# Side-chain requirements of a nanobody modelled against a DUF961 domain-containing protein

The target was a DUF961 domain-containing protein: MELKFVVPDMAETFGKLSYAGEGEILTEGYGRNTTVIGRSYHLYSSKQRADDIEVVVAAEAGEKDFDQDQPLKAVNPHLVAKGYEIENRGFTDYVLYVDDLVKE

The starting nanobody, numbered sequentially rather than by an antibody scheme, was: QLQLVESGGGLVQAGGSMRLSCAASRNIRGYRVGWHRQAPGKQRELVAKIRFRRTYYADSVKGRFTISRDNTKNTVYLQMNSLKVEDTAVYYCAAMNLLTMRWYWGQGTQVTVSS

All structures and binding outcomes described here were predicted by computation, and none was measured experimentally.

## The CDR2 edge and the CDR3 contacts

The first variant had proline in place of Tyr56, a CDR2 residue that lay against target Arg89 and Phe91 and hydrogen-bonded to the arginine. The mutation was predicted to be tolerated, and the starting design remained the parent sequence. Proline made no lasting contact and the binder adopted a different pose, which may have compensated for the missing tyrosine.

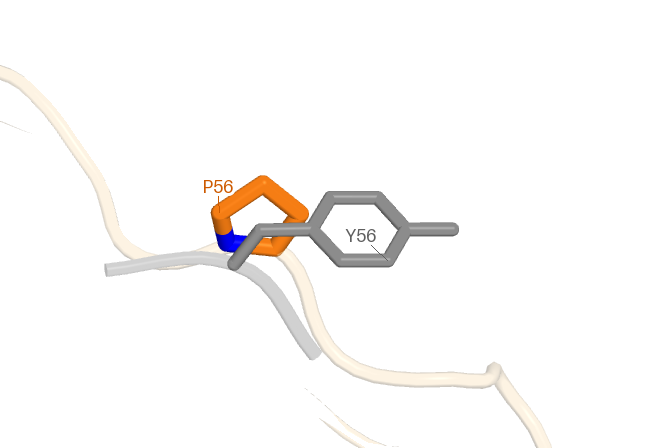
Proline (orange) in place of Tyr56 (gray), with the old binder laid onto the new pose and no target residue (otherwise blue) near enough to draw. The close-ups each come from a single predicted structure, whose polar contacts are dashed; the text counts only contacts that most of the models share.

In CDR3, isoleucine in place of Met96 was combined with lysine in place of Leu99. The methionine had touched target Tyr84, and the leucine target Leu26, Glu54, Val56 and Val95. Computed binding went down sharply. No reliable pose emerged, although a charge would plausibly suit the leucine's largely nonpolar site poorly.

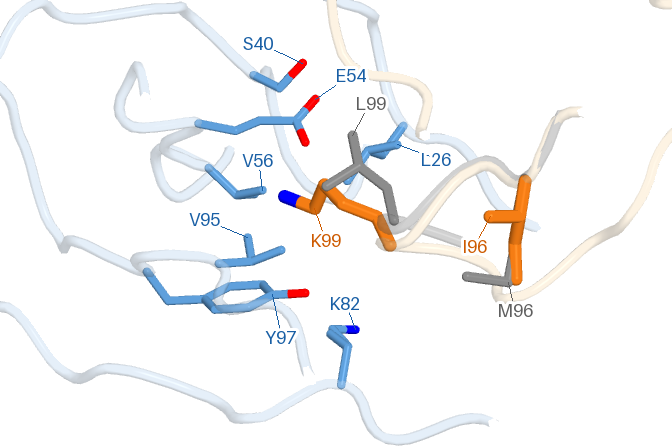
Lysine in place of Leu99 and isoleucine in place of Met96, laid onto the earlier pose near target Leu26, Glu54, Val56 and Val95.

Glutamine in place of Met96 changed only the residue resting on target Tyr84. This was predicted to be severely damaging. The complex again could not be placed with confidence, so a mismatch between the polar amide and the aromatic ring was only a possible explanation.

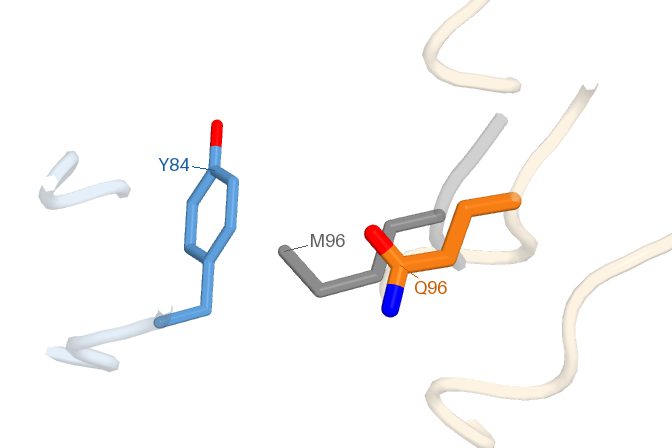
Glutamine in place of Met96, beside target Tyr84.

Asparagine in place of Gly30, which grazed target His42 and Glu54, came with tyrosine in place of Leu99, the occupant of the target's Leu26, Val56 and Val95 patch. The modelled interaction got much weaker. Asn30 hydrogen-bonded to target Ser40 and His42, while Tyr99 touched only target Leu26 and Tyr97. Neighbouring CDR1 residues lost contacts with target Ala20 and Glu24. Either enlargement could have been responsible.

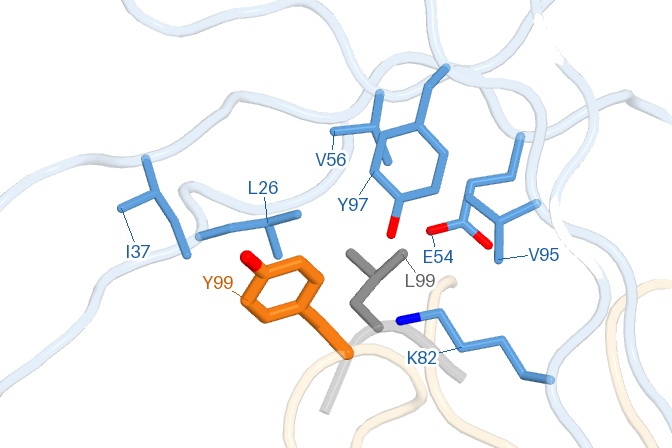
Tyrosine in place of Leu99, with target Leu26, Val56, Val95 and Tyr97.

## CDR1 and the acidic surface

Another variant carried histidine in place of Arg26 and glutamine in place of Arg29. The arginines had formed salt bridges with target Glu24 and Asp52, respectively. Predicted affinity decreased greatly. There was no dependable pose to inspect, but removing two positive charges probably reduced attraction to this acidic surface.

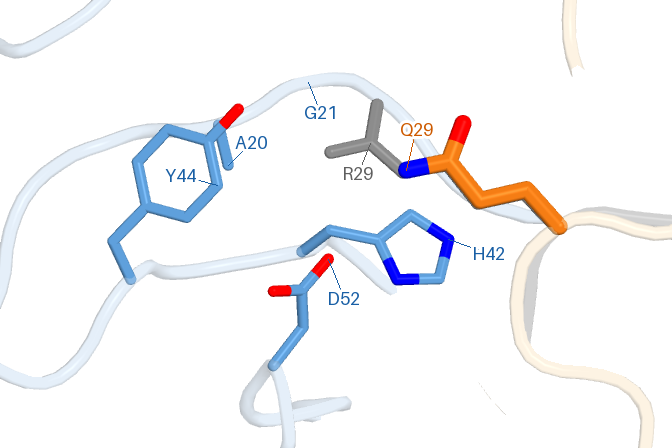
Glutamine in place of Arg29, laid onto the earlier pose near target Ala20, His42 and Asp52.

Phenylalanine in place of Tyr31 altered a residue that leaned on target Glu24 and hydrogen-bonded to it. Computed binding was about unchanged, and the parent sequence was retained. The ring now only brushed Glu24, and binder Arg54 lost its salt bridge to target Asp51, suggesting that neither polar contact was essential.

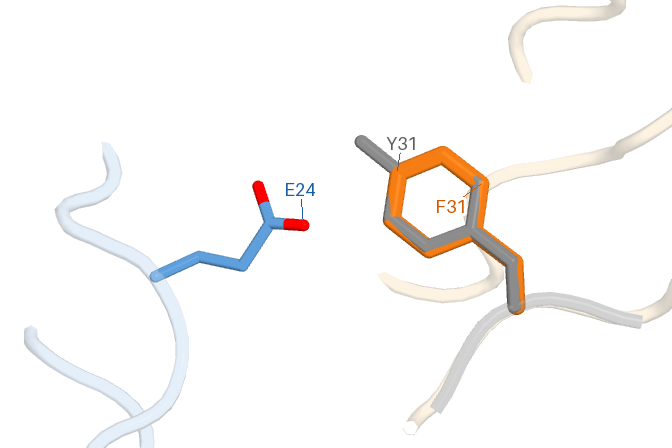
Phenylalanine in place of Tyr31, beside target Glu24.

Lysine was put in place of Arg29, which had paired with target Asp52, touched Ala20 and His42, and hydrogen-bonded to the Ala20 backbone. The variant came out behind in the prediction. Lysine kept the salt bridge and the His42 contact but lost Ala20, and binder Arg54 no longer bridged to target Asp51. Charge alone apparently could not replace arginine's reach and hydrogen bonding.

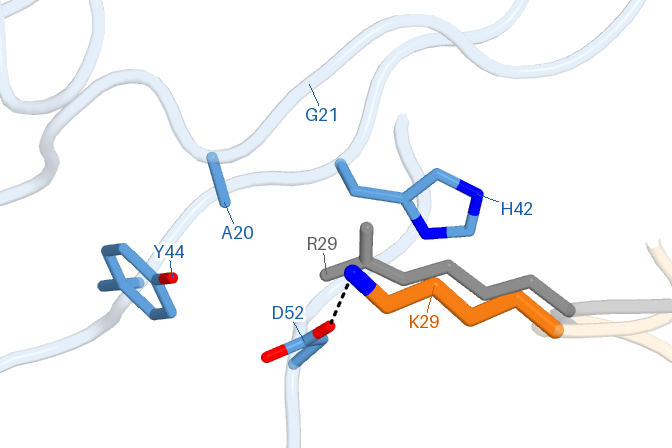
Lysine in place of Arg29, with target Ala20, His42 and Asp52.

## The target's strands and the Arg49–Asp52 loop

Tyrosine in place of Arg51 accompanied isoleucine in place of Leu99. The arginine had bridged target Glu54 and Asp93, while the leucine filled the nonpolar patch. Predicted affinity decreased. Ile99 kept the leucine's partners and added a backbone hydrogen bond to target Lys82, whereas Tyr51 scarcely reached the target. The lost salt bridges were the likelier cause, even though binder Arg32 picked up Asp93, but neither mutation was tested alone.

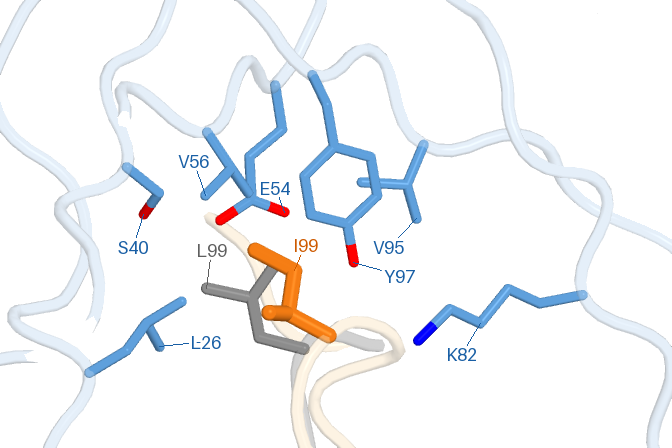
Isoleucine in place of Leu99, among target Leu26, Glu54, Val56 and Val95.

Phenylalanine in place of Met96 again varied the contact with target Tyr84. It was predicted to be advantageous and entered the parent sequence. Phe96 lay against the same tyrosine, and binder Arg44 and Lys49 gained packing on target Glu87 and Ile86, respectively, although binder Met101 left Tyr84. An aromatic ring probably matched the tyrosine better than flexible methionine or polar glutamine.

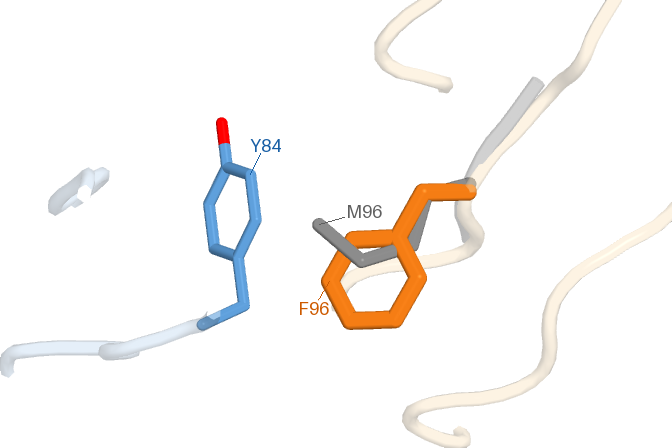
Phenylalanine in place of Met96, beside target Tyr84.

Phenylalanine was also tried in place of Arg53, which hydrogen-bonded to the backbone of target Arg49 and Ala50 and formed a salt bridge with Asp52. The modelled interaction got weaker. Phe53 engaged only target Asp51, through packing and a backbone hydrogen bond, presumably a poor exchange for the arginine's polar network.

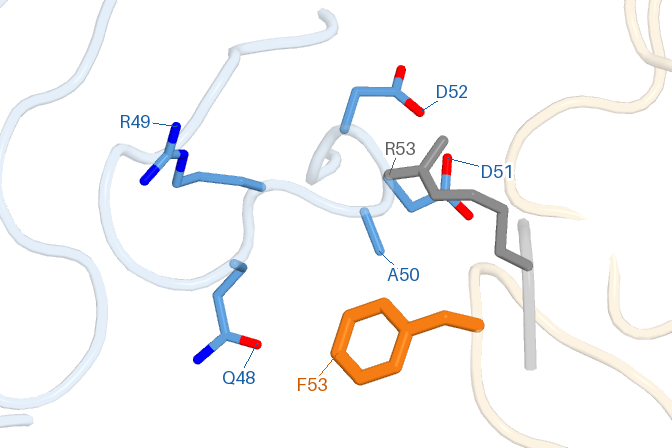
Phenylalanine in place of Arg53, along target Arg49, Ala50, Asp51 and Asp52.

Valine in place of Arg32 was paired with phenylalanine in place of Trp103. In the parent sequence, both residues touched target Ile86, and the arginine also met Tyr84. Computed binding went up, and both mutations were carried forward. Val32 rested on Tyr84 and Phe103 on Ile86, although binder Arg26 lost its salt bridge. Smaller nonpolar groups may have fitted this surface better, but their contributions could not be separated.

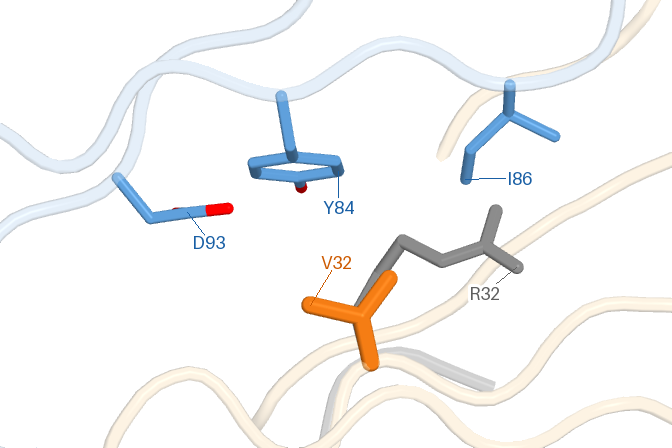
Valine in place of Arg32, with target Tyr84, Ile86 and Asp93.

## The surfaces around target His42 and Lys82

Histidine in place of Gly30 added a side chain where the binder only skimmed target His42 and Glu54. This variant fell far behind in the prediction. The histidine touched target Glu24 and hydrogen-bonded to Glu54, but binder Arg29 lost its hold on target Ala20. The added bulk seemed to disturb the neighbouring arginine.

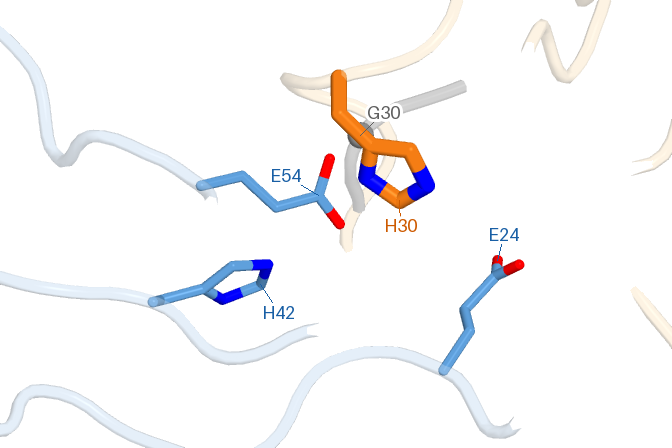
Histidine in place of Gly30, with target Glu24, His42 and Glu54.

Asparagine in place of Arg29 changed the residue spanning target Ala20, His42 and Asp52. Computed binding went down. Asn29 contacted only Asp52, and binder Arg51 lost its salt bridge to target Glu54. As with lysine, the replacement appeared unable to cover the whole site.

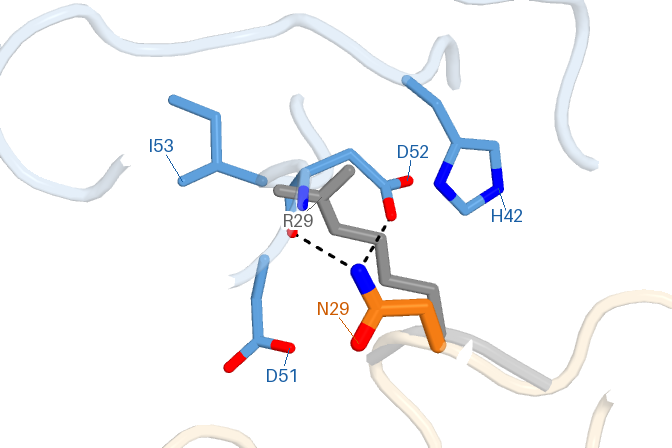
Asparagine in place of Arg29, with the old binder laid onto the new pose near target His42, Asp51 and Asp52.

Serine was introduced in place of Met101, which by then made only glancing contact with target Lys82, Gly83 and Tyr84. Predicted affinity increased, and this variant became the parent sequence. Serine had no persistent partner, but binder Leu98 gained contact with target Val95, and binder Arg26 recovered its salt bridge to target Glu24. The benefit was probably indirect, perhaps from letting CDR3 settle.

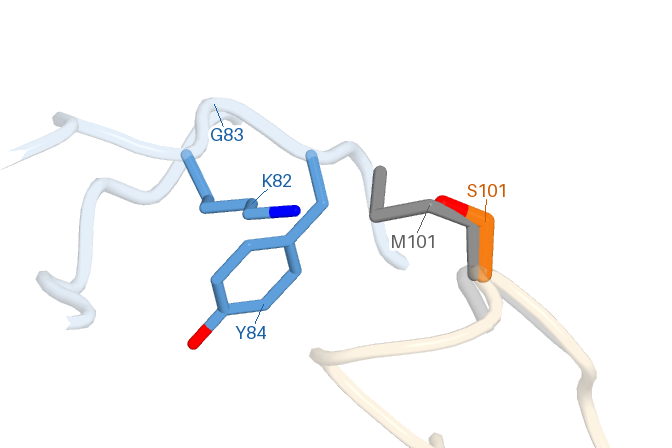
Serine in place of Met101, near target Lys82, Gly83 and Tyr84.

## The CDR1 and CDR2 contacts

Leucine in place of Gly30 was combined with asparagine in place of Tyr56. The glycine lay just within reach of target His42 and Glu54, and the tyrosine engaged target Arg89 and Phe91. The pair was predicted to be highly damaging. Leu30 touched Glu54, Asn56 kept only Phe91, and binder Arg29 again parted from target Ala20. Crowding at position 30 was plausible, though Asn56 may have contributed.

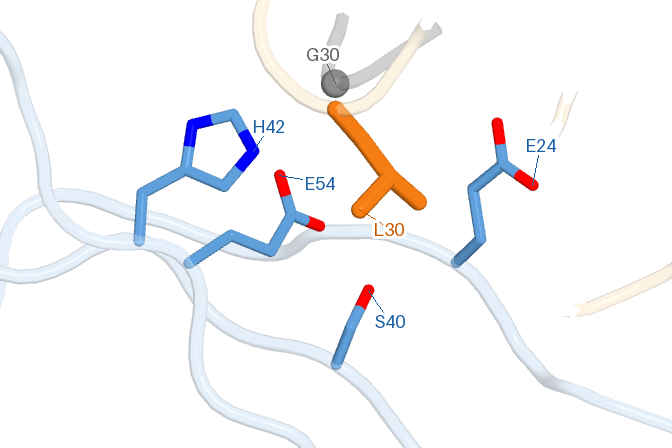
Leucine in place of Gly30, with target Glu24, Ser40, His42 and Glu54.

With serine in place of Arg26, the salt-bridge partner of target Glu24, the modelled interaction got weaker. Serine formed no stable contact. The charge therefore seemed useful, even though an earlier variant had advanced without this bridge.

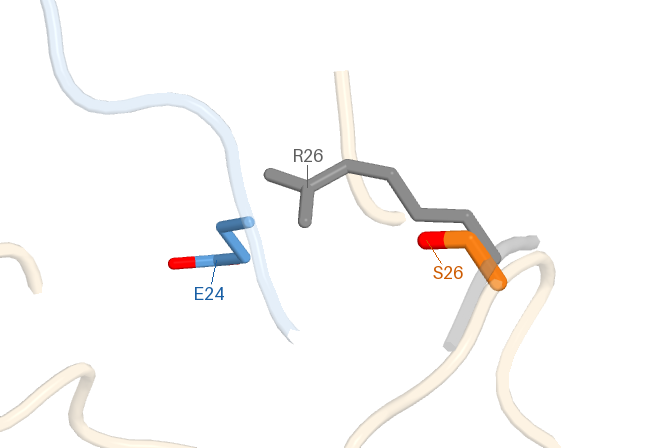
Serine in place of Arg26, near target Glu24.

A CDR2 variant had leucine in place of Lys49, which touched target Phe91, and histidine in place of Phe52, which covered target His42, Asp51 and Asp52. It came out behind in the prediction. Leu49 reached target Ile86 as well as Phe91, but His52 kept only Asp51, and binder Arg53 lost its backbone hydrogen bond to target Ala50. Looser contact with that loop may have been the cause, though neither mutation was isolated.

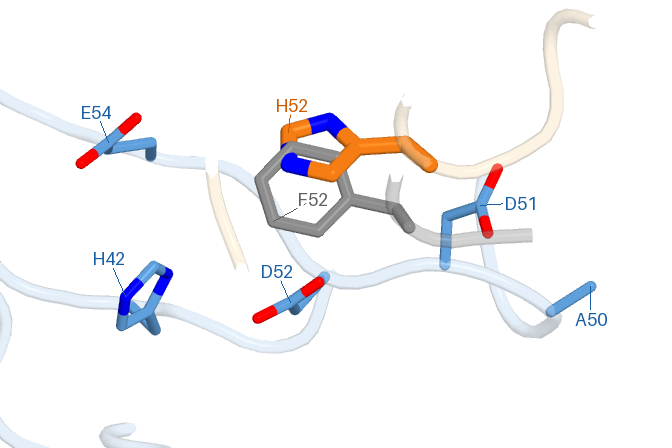
Histidine in place of Phe52, with target His42, Asp51 and Asp52.

Tyrosine in place of Arg53 revisited the residue bonded to target Arg49, Ala50 and Asp52. Predicted affinity decreased steeply. Like phenylalanine, tyrosine contacted only target Asp51, and binder Arg29 and Leu98 also lost packing on target Ala20 and Asp93, respectively. Neither ring appeared able to stand in for the charged hydrogen-bond donor.

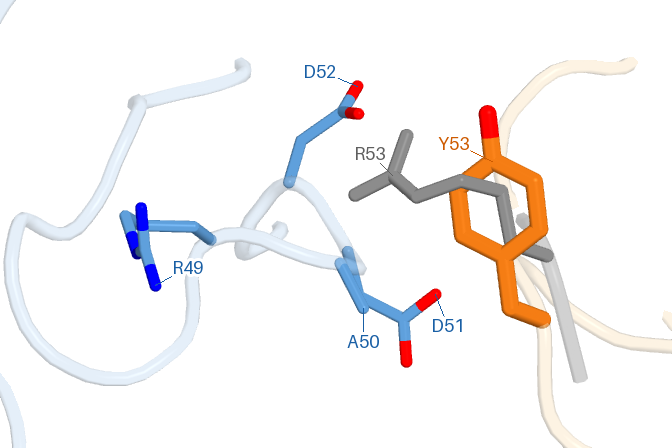
Tyrosine in place of Arg53, along target Arg49, Ala50, Asp51 and Asp52.

Tyrosine in place of Gly30 brought a ring to the position that lightly touched target His42 and Glu54. Computed binding went down by a wide margin. Tyr30 hydrogen-bonded to target His42 and Asp52, while binder Arg29 lost Ala20 and its packing on His42. Every replacement of this glycine had coincided with loss of Arg29 packing on Ala20, suggesting that the loop needed glycine's small size or backbone freedom.

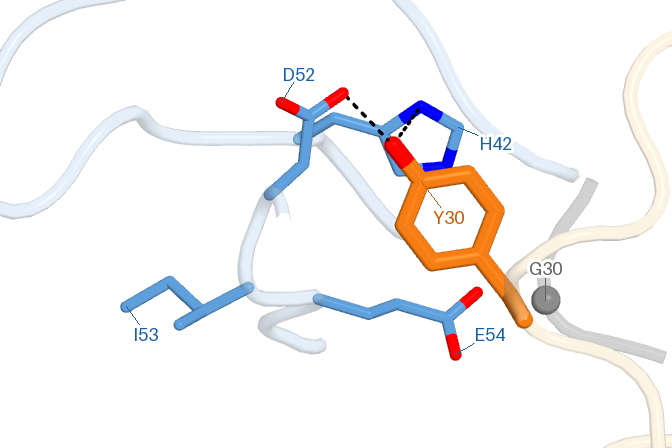
Tyrosine in place of Gly30, with target His42, Asp52 and Glu54.

## The interface as a whole

The best design carried valine in place of Arg32, phenylalanine in place of both Met96 and Trp103, and serine in place of Met101. It came out far ahead of the start in the prediction, with a confidently modelled interface.

Its sequence was: QLQLVESGGGLVQAGGSMRLSCAASRNIRGYVVGWHRQAPGKQRELVAKIRFRRTYYADSVKGRFTISRDNTKNTVYLQMNSLKVEDTAVYYCAAFNLLTSRFYWGQGTQVTVSS

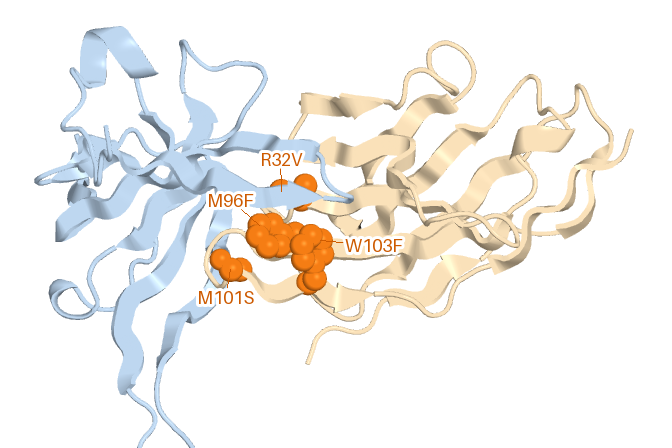
The final complex, with the target pale blue, the binder pale orange and side chains that differ from the start as orange spheres.

The predictions favored a binder that met the target's acidic residues with arginines: Arg26 at Glu24, Arg29 and Arg53 at Asp52 and nearby backbone, and probably Arg51 at Glu54 and Asp93. On the target's hydrophobic strand surfaces, they favored nonpolar side chains: Phe96 on Tyr84, the jointly introduced Val32 and Phe103 on Tyr84 and Ile86, and an aliphatic residue such as Leu99 on Leu26, Val56 and Val95. Support for binder Leu99 and Phe52 came only from paired mutations. A small serine was preferred to methionine at binder position 101, while Tyr31 and Tyr56 each tolerated a substitution.

The binder changes to avoid, according to the predictions, were replacing Arg29 even with lysine, removing the charge at 26, and placing an aromatic ring at 53 or a polar amide at 96. Most consistently, they favored keeping Gly30, where new contacts never made up for the accompanying losses.